# Substitutions in a minibinder against a cupin domain protein

Target, a cupin domain-containing protein from the Terrabacteria group: MMFKKIIIPKEELQFRQDGFDNKYLINEGSRAIGLFAISKNQEIPAQISAQDVCFFIIEGNIEVMLDDKNFNMKEGELLLIPKQTAYTVKMIEDTKFLTVRM

Starting design, an 87-residue minibinder: SEVAEKIKELEKYMDEGDDGAEEVVIALIIILQIKGGNSAKAKKAVKEIAKLFFYYENARKSGDKKKKEKYKKELLKELKEAFKAVQ

The two are predicted to dock like this:
């Protein structure tokens, strides 16, 4: 747990040669805050979350695909996806992002 | 291995009924997809793992302890077999 410390999210993990890294700032009970570094062209395959999910782009670019529309997201942008919503994510560039599940 | 440790972490979250299981399953699916490339076998395994986790979550949230334990066991088995196949 990293309470009472200033965190610089983009410095907490690096893009790896195998194309994926992640780190949980919190992952307990019904709450999670995660950091991800995922290489260009990788995908998060179709997911249906039991929790509301926030995606926040720290650096890079992703496409988020929902049943009814798609979003192109870049640095500084945030998307809220309600629970029980199917989504797919594609890394348009090497991307670092933060997730919140609540 | 890193994968083996994540599978143990997943089992712990599932035993505790912790929502943290979802984040670990997502990480495992991404790793499996990367290691398996575009192979049809890896794509099929990813779909099966996602489906089993969805069934596990539905059973857990509805309070169906028998189905929850069934899908937990099937999910862990499928993960282990899938990662063994892609080394």
């Amino acid at each position: 747990m990293m309470f009472k410390k200033i965190i610089i999210p983009k410095e907490e993990l690096q893009f790896r040669q195998d194309g994926f890294d992640n780190k949980y700032l919190i992952n307990e009970g019904s709450r999670a805050i995660g950091l991800f570094a995922i290489s260009k062209n990788q995908e998060i395959p179709a997911q249906i979350s039991a929790q509301d999910v926030c995606f926040f782009i720290i650096e890079g670019n992703i496409e988020v695909m929902l049943d009814d529309k798609n979003f192109n997201m870049k640095e500084g942008e945030l998307l809220l996806i309600p629970k029980q919503t199917a989504y797919t994510v594609k890394m348009i560039e090497d991307t670092k992002f933060l997730t919140v599940r609540m | 291995s890193e994968v083996a440790e994540k599978i143990k972490e997943l089992e712990k979250y599932m035993d505790e009924g912790d929502d943290g299981a979802e984040e670990v399953v997502i990480a495992l699916i991404i790793i499996l997809q990367i290691k398996g490339g575009n192979s049809a076998k890896a794509k099929k395994a990813v779909k099966e793992i996602a489906k089993l986790f969805f069934y596990y979550e539905n059973a857990r949230k509805s309070g169906d302890k028998k189905k929850k334990e069934k899908y937990k066991k099937e999910l862990l088995k499928e993960l282990k077999e899938a990662f063994k196949a892609v080394q």

The target site comprised strands bearing Phe20, Tyr24, Phe36, Ile38, Thr99 and Arg101, and loops including Asn27–Arg31 and Pro45–Gln51. All structures and outcomes here came from computed predictions, not measurements. Each step modified the reference, the best design so far. Initially this was the starting design, which had no reliable pose and thus no assignable contacts.

## Step 1: E23M

Methionine replaced binder Glu23 in helix 2. For predicted binding, this was harmful. Exchanging the acid for a flexible hydrophobic group produced no dependable pose.

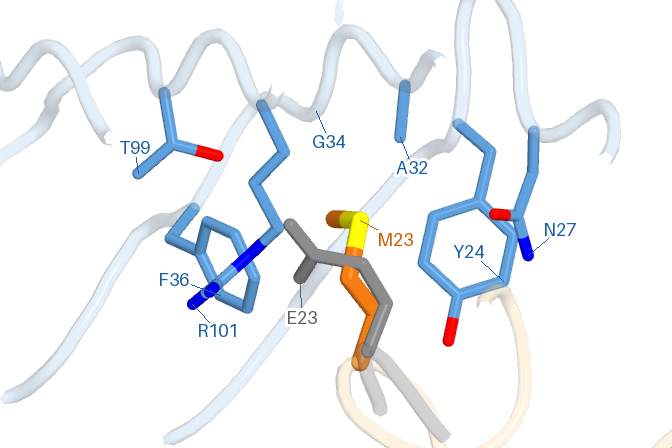
E23M near target Tyr24, Phe36 and Arg101, with the old side chain gray, the new one orange and target residues blue. Here and below, any dashes link polar atoms that lie close in one sampled model; only those that persist from model to model count as bonds in the text.

## Step 2: I26G

Binder Ile26, also in helix 2, became glycine. The computed binding call was weaker than the reference. Placement stayed uncertain, though glycine generally destabilizes helices.

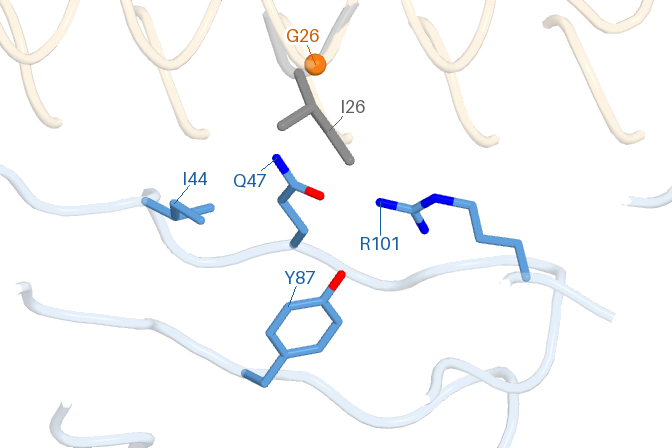
I26G near target Ile44 and Tyr87.

## Step 3: I26D

The same isoleucine became aspartate. With this in the binder, predicted affinity fell. No firm pose emerged, but both replacements at this position had sacrificed a hydrophobic side chain.

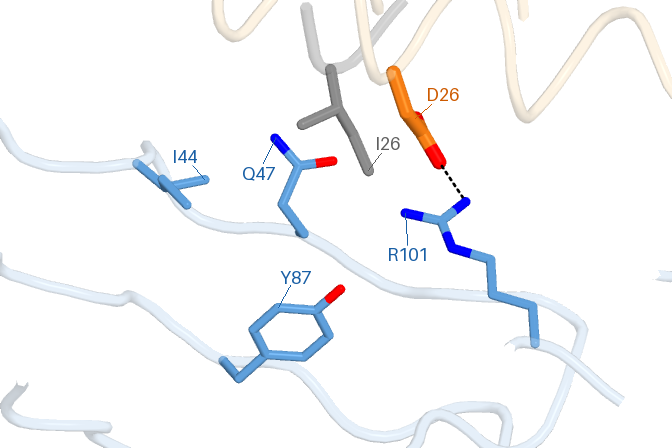
I26D near target Ile44 and Arg101.

## Step 4: E22D/I30L/Q33E

These helix 2 substitutions shortened an acid, rebranched a hydrophobic residue and added a charge. Binding dropped, per the model. The complex remained unresolved, and no single substitution could be blamed.

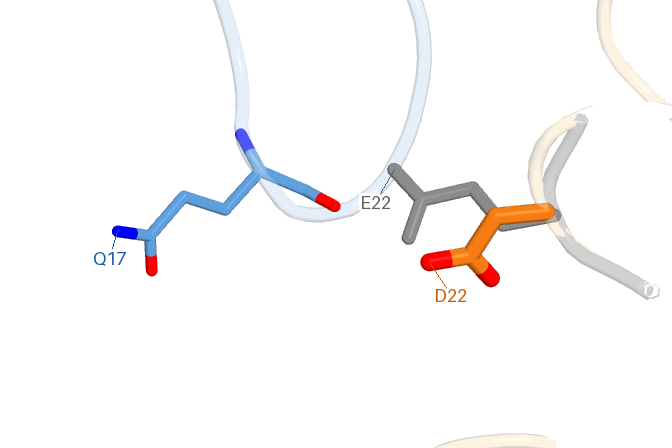
E22D near target Gln17, with the old binder overlaid on the new pose.

## Step 5: I29L/I30A

Adjacent helix 2 isoleucines became leucine and alanine. The pair was predicted to be harmful. There were no trustworthy contacts to explain why.

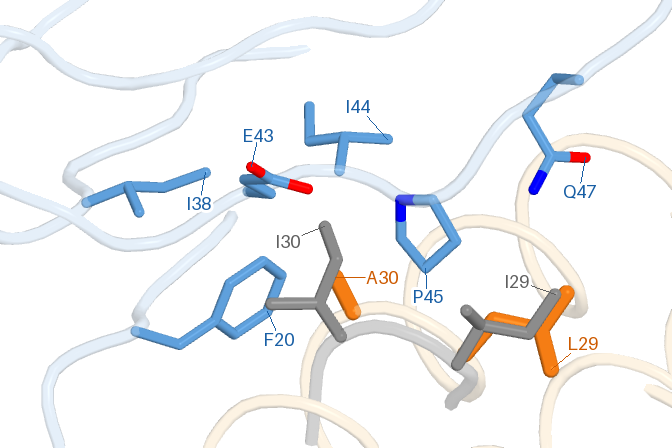
I29L and I30A near target Phe20, Ile38 and Pro45.

## Step 6: E2I/I34L/F54W

One residue changed in each of helices 1, 2 and 3. Modelled binding weakened relative to the reference. The added hydrophobic bulk did not settle the pose.

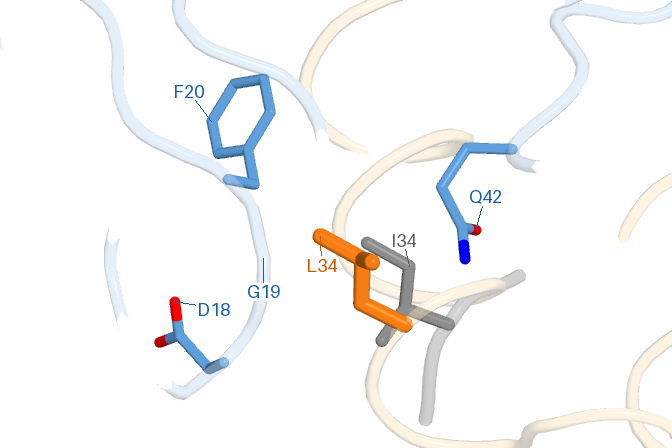
I34L near target Phe20 and Gln42.

## Step 7: K6N/I26Y

Binder Lys6 in helix 1 became asparagine, and Ile26 became tyrosine. With these in place, expected affinity fell. Docking was still too uncertain to suggest a cause.

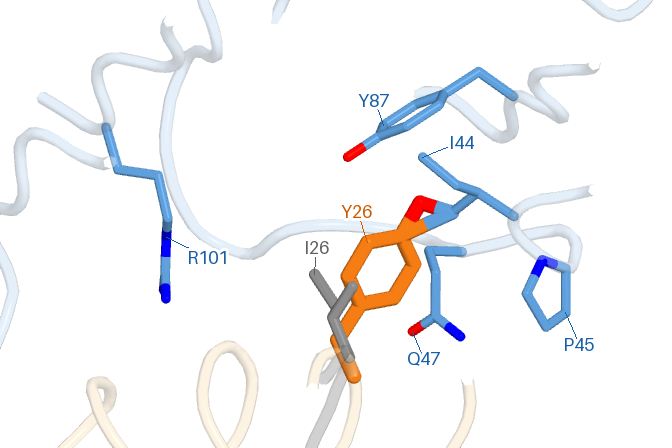
I26Y near target Ile44, Pro45 and Tyr87.

## Step 8: D18S

Serine replaced binder Asp18 in the loop before helix 2. Binding rose, per the model, and this design became the reference. A credible pose appeared, with Ser18 grazing target Asn27, Glu28 and Gly29. Removing a negative charge near Glu28 may have relieved repulsion.

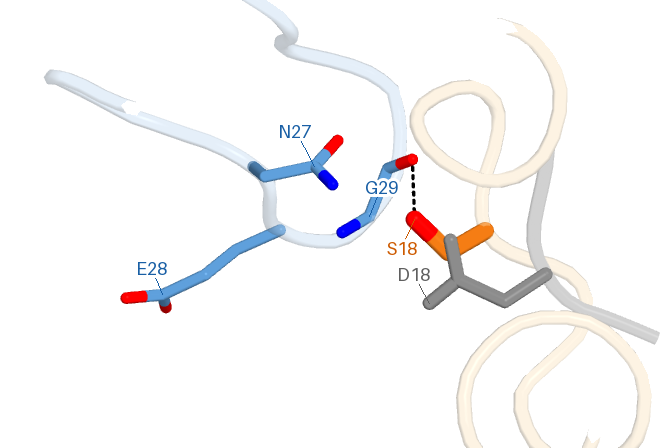
D18S beside target Asn27, Glu28 and Gly29.

## Step 9: E2F/E22Y

Aromatics replaced binder Glu2, salt-bridged to target Arg16, and Glu22, which paired with target Arg101 and hydrogen-bonded to Ser49. For predicted binding, this was very harmful. The pose became unreliable, plausibly because neutral rings could not replace the charge pairing.

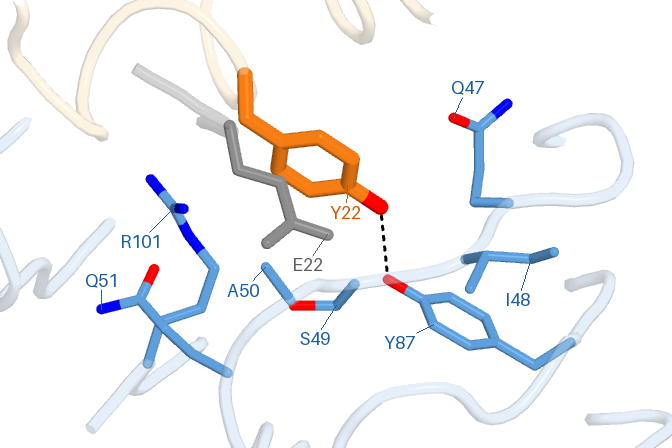
E22Y near target Ser49 and Arg101.

## Step 10: E23D

Aspartate replaced binder Glu23, which lay against target Tyr24 and Phe36, hydrogen-bonded to Thr99 and formed a salt bridge with Arg101. Computed binding improved greatly, making this the reference.

Asp23 kept those interactions and also packed against Arg101. Binder Ile26 reached target Phe36 and Ile44, and binder Ser18 hydrogen-bonded to target Asn27. The shorter side chain probably let helix 2 sit closer.

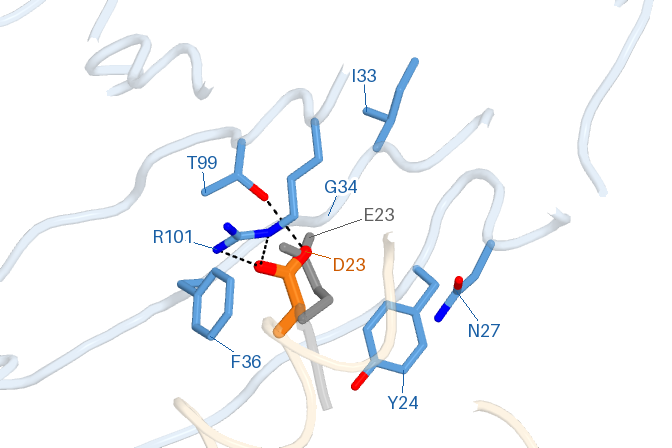
E23D among target Tyr24, Phe36, Thr99 and Arg101.

## Step 11: Y13F/G20A/I30L

Binder Tyr13 in helix 1 rested on target Tyr24 and Asn27, the Gly20 backbone hydrogen-bonded to Asn27, and Ile30 touched target Phe20 and Ile38. With Y13F/G20A/I30L, predicted affinity rose, and all were carried forward.

Phe13 retained the ring contacts, Ala20 packed against Asn27, and Leu30 extended to Phe36. Binder Glu9 gained a hydrogen bond to target Tyr24, while Ser18 switched to the Asn27 backbone. Fuller packing or a steadier helix may have helped, but the contributions were inseparable.

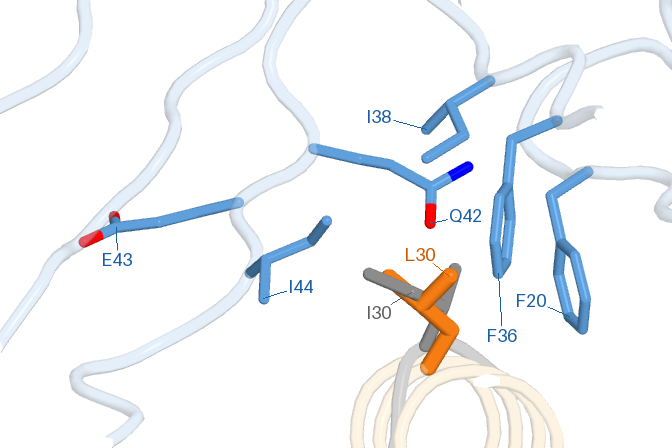
I30L near target Phe20, Phe36 and Ile38.

## Step 12: F54R

Arginine replaced binder Phe54 in helix 3, which covered target Ile48, Ser49 and Gln84. Binding dropped, per the model. Arg54 reached only Ile48, suggesting that a broad ring suited this surface better than a flexible, charged chain.

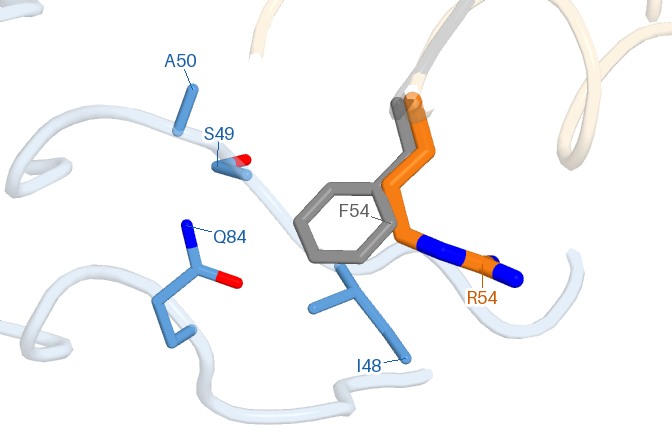
F54R near target Ile48, Ser49 and Gln84.

## Step 13: A20V/V24M

Binder Ala20, against target Asn27, and Val24, against target Tyr24, were both enlarged. The predicted effect was strongly harmful. Val20 added contacts with Tyr24 and Ala32, and Met24 stayed on Tyr24, but binder Glu9 lost that ring and Lys6 lost its hydrogen bond to target Asn22. The bulk may have displaced helix 1.

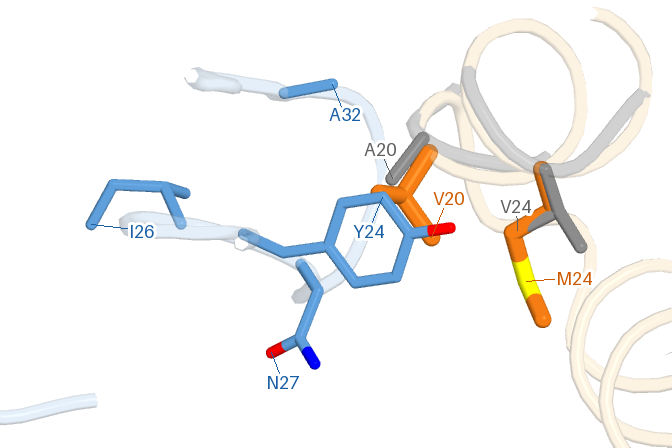
A20V and V24M near target Tyr24, Asn27 and Ala32.

## Step 14: A27V

Valine replaced binder Ala27, which faced target Phe20 from helix 2. The computed binding call weakened. Val27 additionally touched Asn22, but binder Lys6 lost its bond there and Leu30 left target Phe36. The branched side chain probably crowded a close fit.

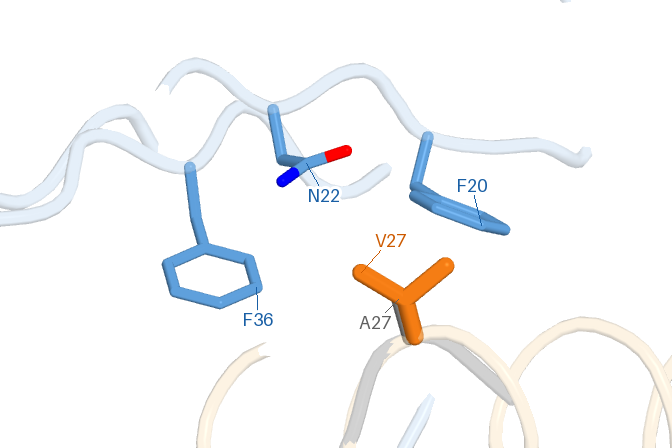
A27V near target Phe20, Asn22 and Phe36.

## Step 15: D19E/A27K/A50R

Binder Asp19 shared a backbone hydrogen bond with target Gly29 and touched Ser30 and Gln51. Binder Ala27 met target Phe20, while Ala50 in helix 3 skimmed target Ala46 and Gln47. With D19E/A27K/A50R, expected affinity fell sharply. No reliable pose remained. Lysine beside Phe20 was a plausible cause, though not an isolated one.

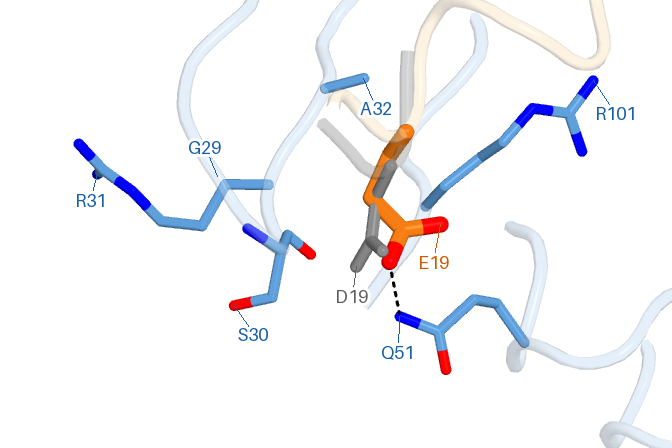
D19E near target Gly29, Ser30 and Gln51.

## Step 16: V24A

Binder Val24, against target Tyr24, was trimmed to alanine. Binding rose, per the model, giving a new reference. The Ala24 backbone hydrogen-bonded to Tyr24, and binder Ala20 now packed against the ring. Extra room for the tyrosine apparently outweighed the loss of hydrogen bonds from binder Glu9 to Tyr24 and binder Glu22 to target Gln51.

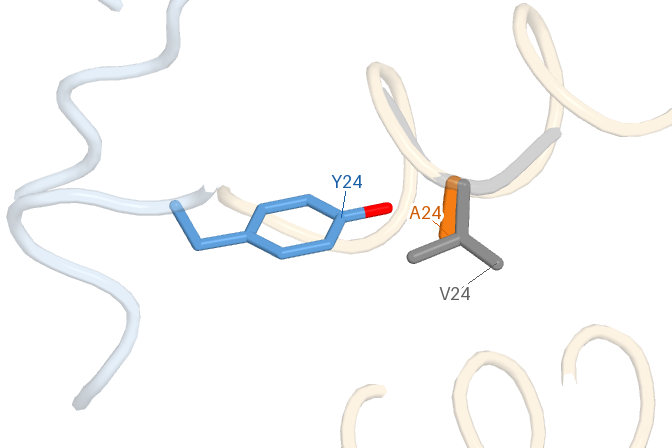
V24A beside target Tyr24.

## Step 17: D19A/K61L

Alanine replaced binder Asp19 at the start of helix 2, and leucine replaced Lys61 in helix 3. Both old residues hydrogen-bonded to target Gln51, and Lys61 also touched target Ala50. For predicted binding, the pair was beneficial and entered the reference.

Ala19 kept the backbone bond to target Gly29 and lay against Ser30 and Arg31, while Leu61 packed against Ala50 and Gln51. Binder Arg60 took up hydrogen bonding to Gln51 and Phe54 reached Ala50, although Ala24 lost its backbone bond. Burying fewer charges may have helped, but neither substitution was tested alone.

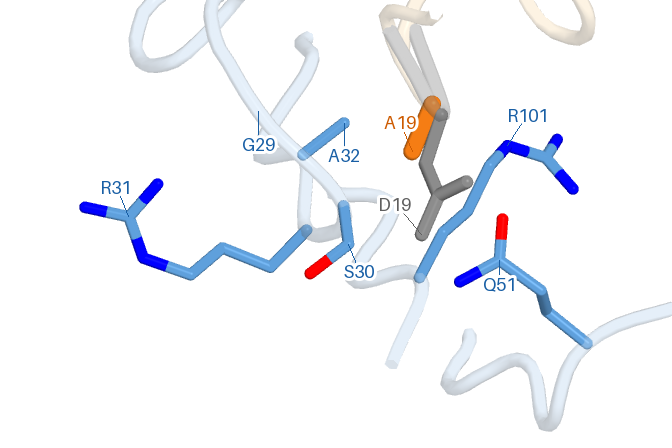
D19A near target Gly29, Ser30, Arg31 and Gln51.

## Step 18: S18A/L30R

Alanine replaced binder Ser18, bonded to the target Asn27 backbone, and arginine replaced Leu30, nestled against target Phe20, Phe36 and Ile38. Modelled binding weakened greatly.

Ala18 made only glancing contact. Arg30 hydrogen-bonded to target Gln42 and the Glu43 backbone but left Phe36 and Ile38, and binder Asp23 lost its bond to target Thr99. The new polar contacts probably could not offset the lost packing and serine bond.

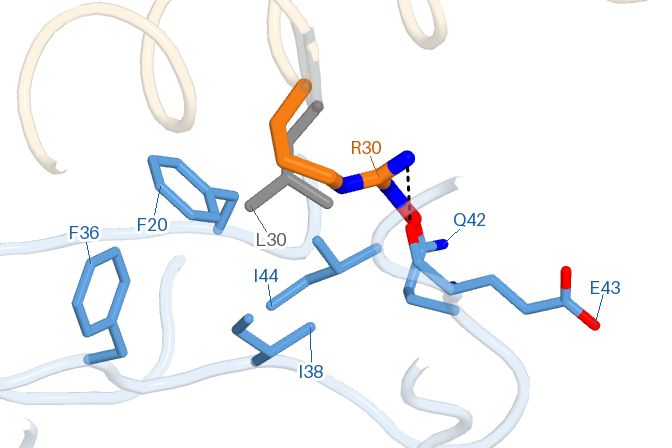
L30R near target Phe20, Phe36, Ile38, Gln42 and Glu43.

## Step 19: D23N

Asparagine replaced binder Asp23, which engaged target Tyr24, Phe36, Thr99 and Arg101. Predicted affinity held about level, and the reference was kept. Asn23 lost Tyr24 but still touched Phe36 and hydrogen-bonded to Thr99 and Arg101. Short length and hydrogen bonding therefore seemed more important here than charge.

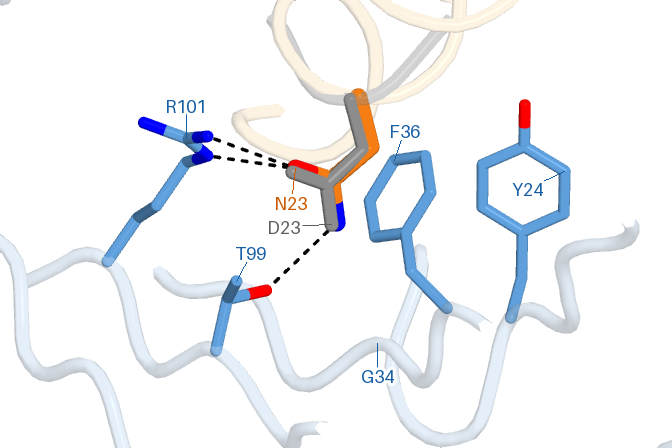
D23N near target Phe36, Thr99 and Arg101.

## Final design and target preferences

The best design, from step 17, carried Y13F/D18S/D19A/G20A/E23D/V24A/I30L/K61L. It had a confidently modelled interface and far better predicted binding than the start.

Final sequence: SEVAEKIKELEKFMDEGSAAAEDAVIALILILQIKGGNSAKAKKAVKEIAKLFFYYENARLSGDKKKKEKYKKELLKELKEAFKAVQ

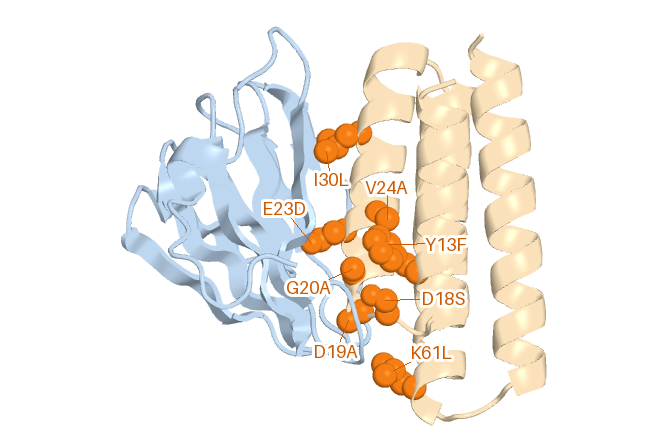
The final complex, with the target pale blue, the binder pale orange and side chains differing from the start as orange spheres.

The predictions favored a close-fitting helix 2. Its polar anchor was a short aspartate or asparagine at binder position 23, facing target Thr99 and Arg101, alongside binder Glu22, which also paired with Arg101. Hydrophobic binder Ile26 and Leu30 covered the target patch of Phe20, Phe36, Ile38 and Ile44. Alanines at binder positions 20, 24 and 27 left room for target Tyr24 and Phe20.

At the edges, the preferred designs placed neutral binder Ser18 and Ala19 beside the target Asn27–Arg31 loop, binder Phe13 on target Tyr24, and binder Phe54 and Leu61 along target Ile48–Gln51. The predictions disfavored aspartate at binder position 18, added bulk at 27 and arginine at 54. On evidence from combined substitutions only, they also disfavored tyrosine at 22, enlarging 20 and 24, and arginine at 30.